Shaping a minibinder against Coq10

The starting design is a 73-residue minibinder that lays two helices against the mitochondrial coenzyme Q-binding protein Coq10 of Schizosaccharomyces pombe. Every structure and outcome here is a model's prediction, unconfirmed by experiment.

Target sequence: MAFRCTLRRLECYRASRLMPYKPSFLFSLISNVNEYERFVPFCQKSKVTEYDPKTGYPTKADLTVGFKGLCETFDSKVVCDPVALTVLADASHHRLFRRLKTHWSIEEASRGRVRVDLEVDFEFASKLHGMMSKFVGSSVASEIIQGFVQQAKIKHKLESENEK

Starting design: SKYKKMMQIANELVDAYKKAQAANGDEDEDDDREFTVTFKNGNSIVITRLHVLAFLAAMAAITPAYAAEEEEQ

The binder's first helix rests M6, M7 and A10 on a hydrophobic patch formed by target P41, F42 and F67, while binder N11 and D15 engage target K68. The second helix runs from L50, beside target L96, to A65, beside target Q146. Each variant is made from the best design so far, called the parent, and compared with it.

What happens when the binder takes M7→Q and E71→M? The pair is predicted to be tolerated, and the parent stays. Q7 only grazes target F42 and F67, where methionine sits snugly, and binder position 71 has no lasting partner either way. That first-helix packing seems dispensable here.

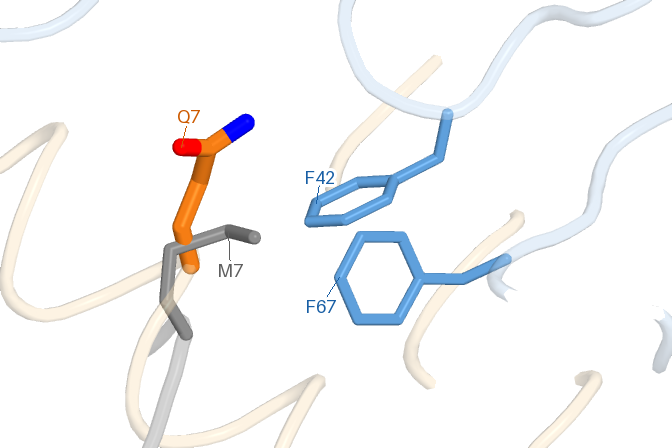
M7→Q beside target F42 and F67, with the old side chain gray, the new one orange and target residues blue. Only one of the repeated predictions is pictured each time, with dashes for its possible hydrogen bonds; the discussion ignores those that don't recur across predictions.

How does the binder fare with Y3→I, F55→W, M59→Q and A65→L? It is predicted to bind about as well, so none is kept. In a shifted pose, W55 trades target M131 and M132 for F42 and F135, and L65 leaves target Q146 for hydrophobic W104 and V116. Q59 loses target V136 and I3 has no stable contact, so gains and losses may cancel.

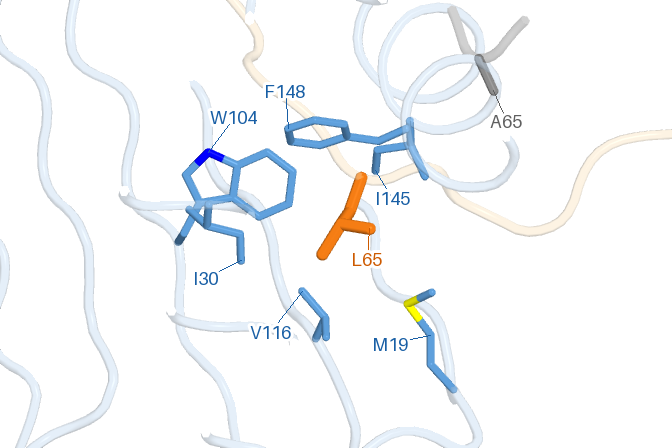
A65→L near target M19, W104 and V116, with the old binder laid onto the new pose.

What about I9→L, I62→K and A65→E? This variant is expected to be a weaker binder and is dropped. Binder I62 lies among target V120, V140 and I144, whereas K62 and E65 both end up at target Y13. L9 moves from target F135 to F148 and Q151. Burying charge is costly, which may drive the rearrangement, though no single mutation can be blamed.

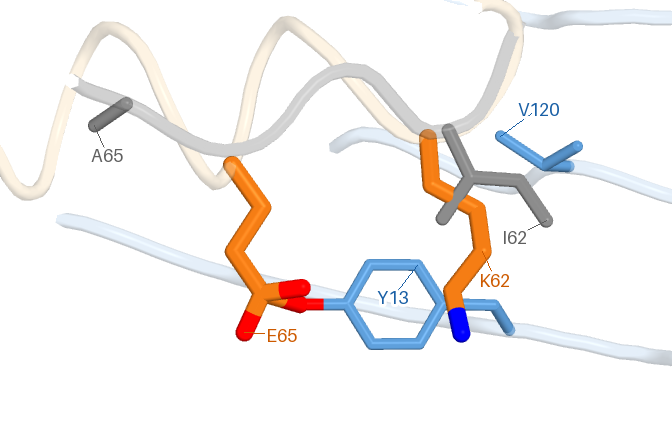
A65→E and I62→K with target Y13 and V120, the old binder overlaid on the new pose.

Where do N11→S, K18→E, H51→M and A65→L lead? Predicted binding is essentially unchanged, and the parent stands. S11 preserves the hydrogen bond to target K68, while E18 gives up lysine's bond to that residue's backbone. As the binder shifts, M51 settles on target M131, M132 and F135, and L65 reaches target R17, M19, W104 and V116. The new packing brings no net gain.

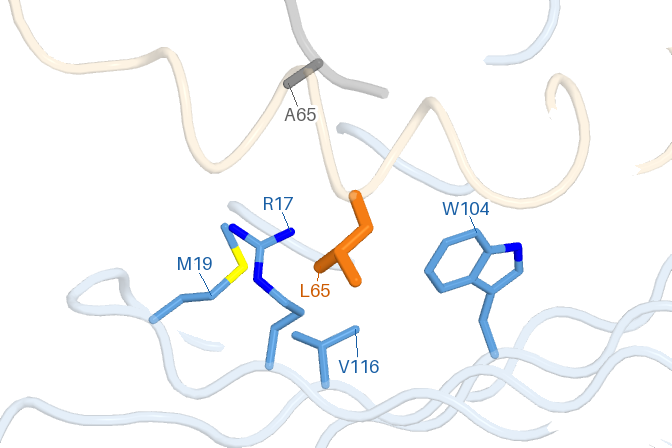
A65→L among target R17, M19, W104 and V116, the old binder superimposed on the new pose.

What do Y3→I, L50→M and F55→W do together? They are predicted to be tolerated, but are not carried forward. M50 exchanges target R95 for K127 and L128, and W55 meets the rings of target F42 and F135. Meanwhile I3 lacks a steady partner and binder I9 loses target F135, so packing appears mostly redistributed.

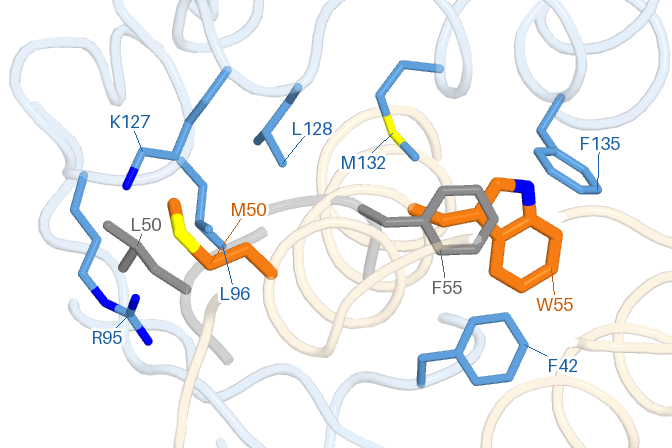
F55→W and L50→M with target F42, L96, K127, L128 and F135.

How about Y3→F, N11→D and T63→S? By the model, this variant is about as likely to bind, and the parent remains. F3 lies against target E143, I144 and G147, and S63 hydrogen-bonds to the backbone of target I144. D11 forms a salt bridge with target K68 as binder D15 loses its own, so that lysine merely changes partners.

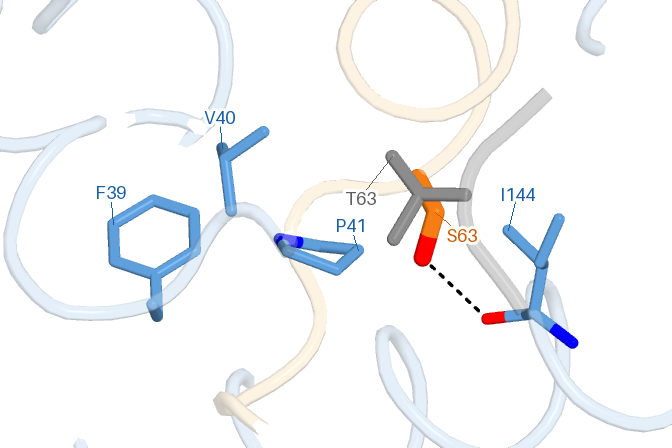
T63→S beside target F39, V40, P41 and I144.

What follows from H51→F and A54→W in the second helix? The variant is predicted to bind worse, with some doubt, and is set aside. F51 spreads over target L128, M131, M132 and F135, and W54 presses on target L96 and F97, which alanine only brushes. Yet binder M6 loses target F42 and binder I9 loses target F135. The added bulk may lever the first helix out of place.

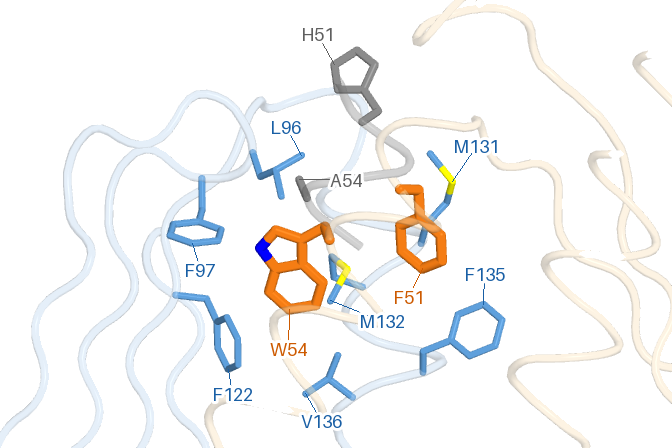
A54→W and H51→F among target L96, F97, F122, M132 and F135.

What if the mutations are I45→E and H51→Q? They are predicted to be damaging and are discarded. I45, on a binder strand, covers target M131, whereas E45 only skims target K127. Q51 keeps target L128 but swaps K127 for S126. Binder F55 also loses target M131, so uncovering that methionine is a plausible cost.

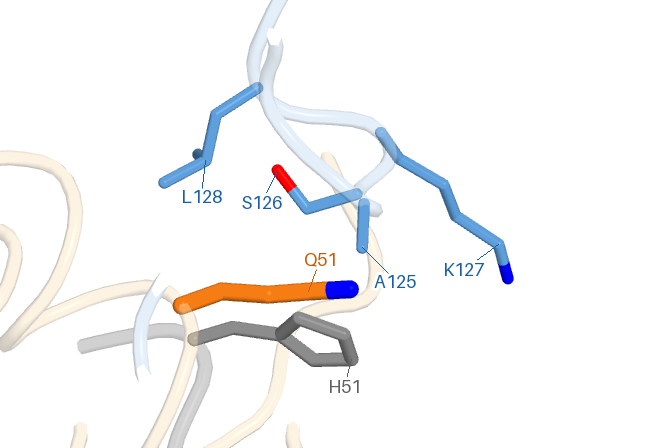
H51→Q beside target A125, S126, K127 and L128.

How do F55→W, M59→Q, A60→F and A65→L perform? This variant is expected to be a stronger binder and becomes the parent. Where A60 hardly reaches the target, F60 fits against its V40, C43, L63 and V65. In the shifted pose, Q59 hydrogen-bonds to target S139, W55 rests on target M132 and F135, and L65 meets target R14. Those three mutations gave no gain earlier alongside Y3→I, which points to F60 filling a hydrophobic hollow, although it is never tested alone.

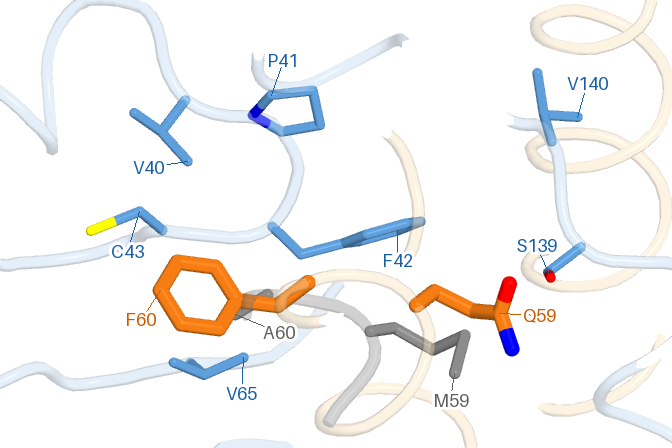
A60→F and M59→Q with target V40, F42, C43, V65 and S139.

What do binder mutations F39→L and L53→V do to this parent? The variant is less likely to bind, by the model, and is not kept. L39, on the first strand, still touches target F135, while V53 retains target L70 and L96 but trades C71 for E72. The pose moves, and binder D32 loses its salt bridge to target K127. The modest local changes do not clearly explain the result.

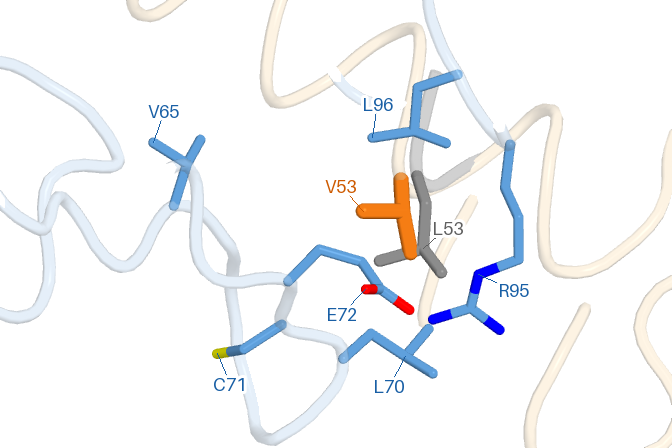
L53→V among target L70, C71, E72 and L96.

What comes of L65→A and A67→L? The pair is predicted to be tolerated, leaving the parent in place. A65 makes backbone hydrogen bonds to target S139 and A141, and L67 lies along target V140 through E143. Binder A10 and L56 both lose target F42, perhaps offsetting those additions.

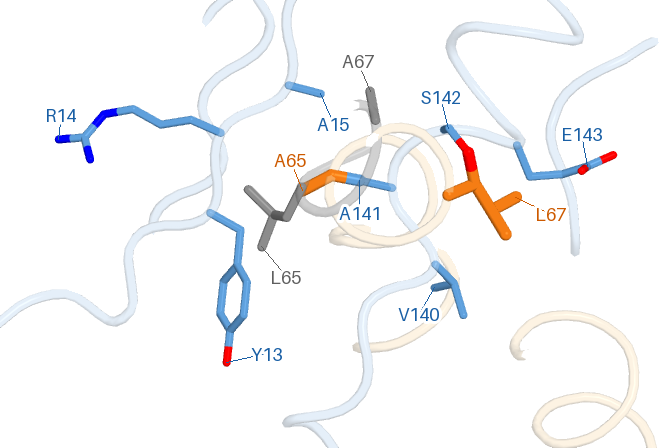
L65→A and A67→L near target Y13, R14, A141 and S142.

And if H51→M accompanies L65→A and A67→L? This variant is predicted to bind worse and is dropped. M51 touches the same target residues as histidine, L128, M131 and M132, but the pose changes, taking A65 and L67 to target F39. Only H51→M separates this from the previous variant, so it appears costly here. It was tolerated in another combination, and its own contacts do not explain the difference.

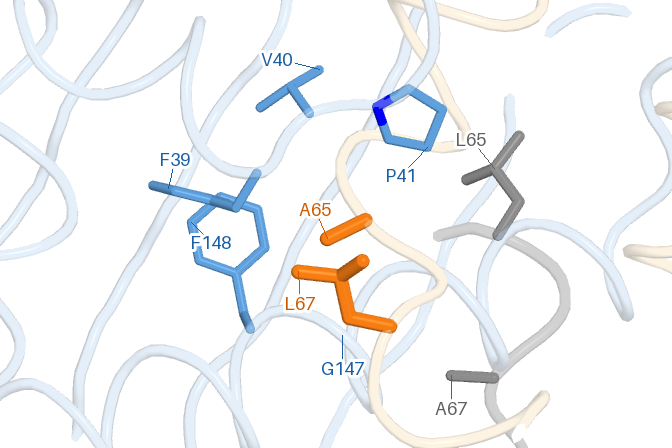
L65→A and A67→L near target F39 and G147, with the old binder laid onto the new pose.

What is the effect of T63→A, A68→L and E71→M? Together they are predicted to be advantageous, giving a new parent. Binder positions 68 and 71 had no stable partners, but L68 now lies on target R17 and M19, and M71 on target R17. A63 moves from target V140 and A141 to I144, and binder P64 gains target W104, though Q59 loses its hydrogen bond. Extending the helix's nonpolar face probably helps, but the credit belongs to the set.

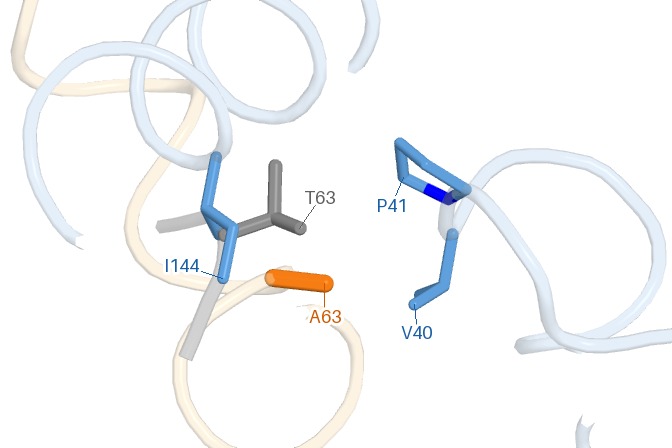
T63→A beside target V40, P41 and I144, the old binder overlaid on the new pose.

Where do K18→A, W55→L and L68→W take the design? It is expected to be a weaker binder, so the parent is retained. A18 loses the hydrogen bond to the backbone of target K68, L55 leaves target F135 for L7, and W68 lies along target A15 through L18. Binder H51 also comes away from target M131 and M132. The changes in bulk may unseat the second helix.

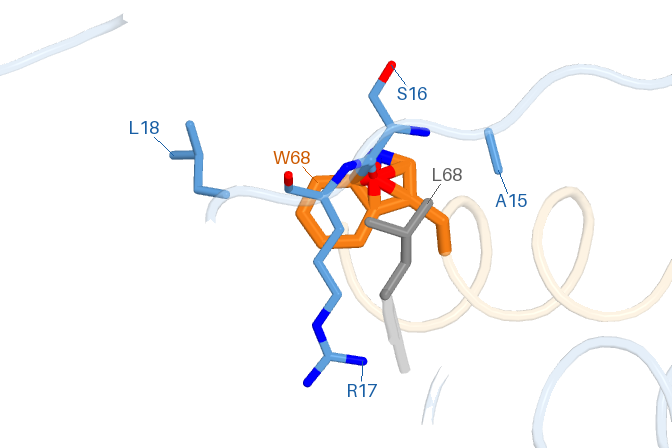
L68→W along target A15, S16, R17 and L18, the old binder superimposed on the new pose.

What about K18→E with E72→A? This variant is predicted to bind slightly better, and both mutations are kept. E18 loses the bond to the backbone of target K68, suggesting that bond is dispensable. A72 keeps target P20 and, like binder M71, gains a backbone hydrogen bond to target Y21, while binder L68 adds target I30. A closer fit of the helix end may explain the small gain.

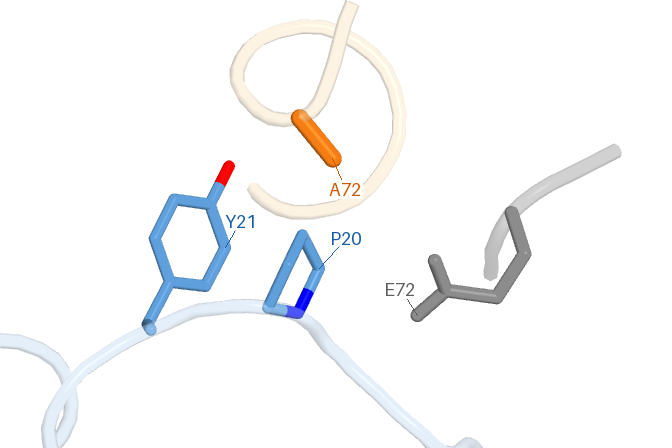
E72→A beside target P20 and Y21, with the old binder laid onto the new pose.

The best design carries K18→E, F55→W, M59→Q, A60→F, T63→A, A65→L, A68→L, E71→M and E72→A. It is predicted to bind far better than the start, with moderate confidence in the modelled interface.

Final design: SKYKKMMQIANELVDAYEKAQAANGDEDEDDDREFTVTFKNGNSIVITRLHVLAWLAAQFAIAPLYALEEMAQ

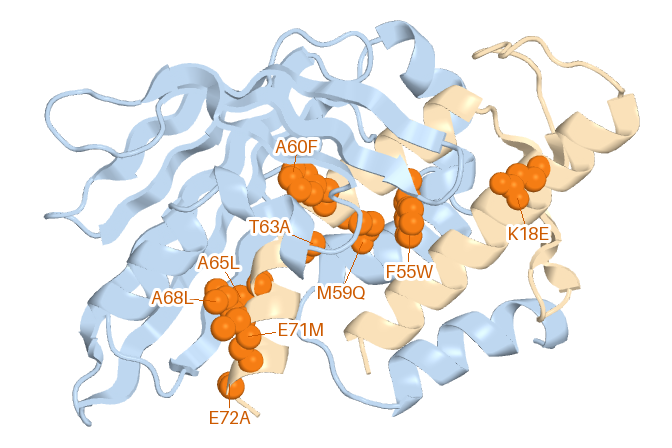
The final complex, with the target pale blue, the binder pale orange and side chains that differ from the start as orange spheres.

What, then, does this target want? The predictions favor a long hydrophobic face on the binder's second helix: leucines at 50, 53 and 56, phenylalanine at 60 against target V40, C43, L63 and V65, leucines at 65 and 68 around target W104, and methionine at 71 by target F25 and L29, with small alanines at 63 and 72. These choices are supported in combination rather than singly. On the first helix, nonpolar M6, A10 and V14 cover the patch around target F42 and F67, while acidic binder residues D15, D31, D32 and E69 pair with target K68, R95, K127 and R17, respectively.

The predictions disfavor combinations that put charge at binder positions 45, 62 and 65, shrink 39 and 53 together, or shrink 55 while enlarging 68, and probably those that crowd 51 and 54 with large rings. Histidine is the safer choice at 51, since no variant replacing it comes out ahead.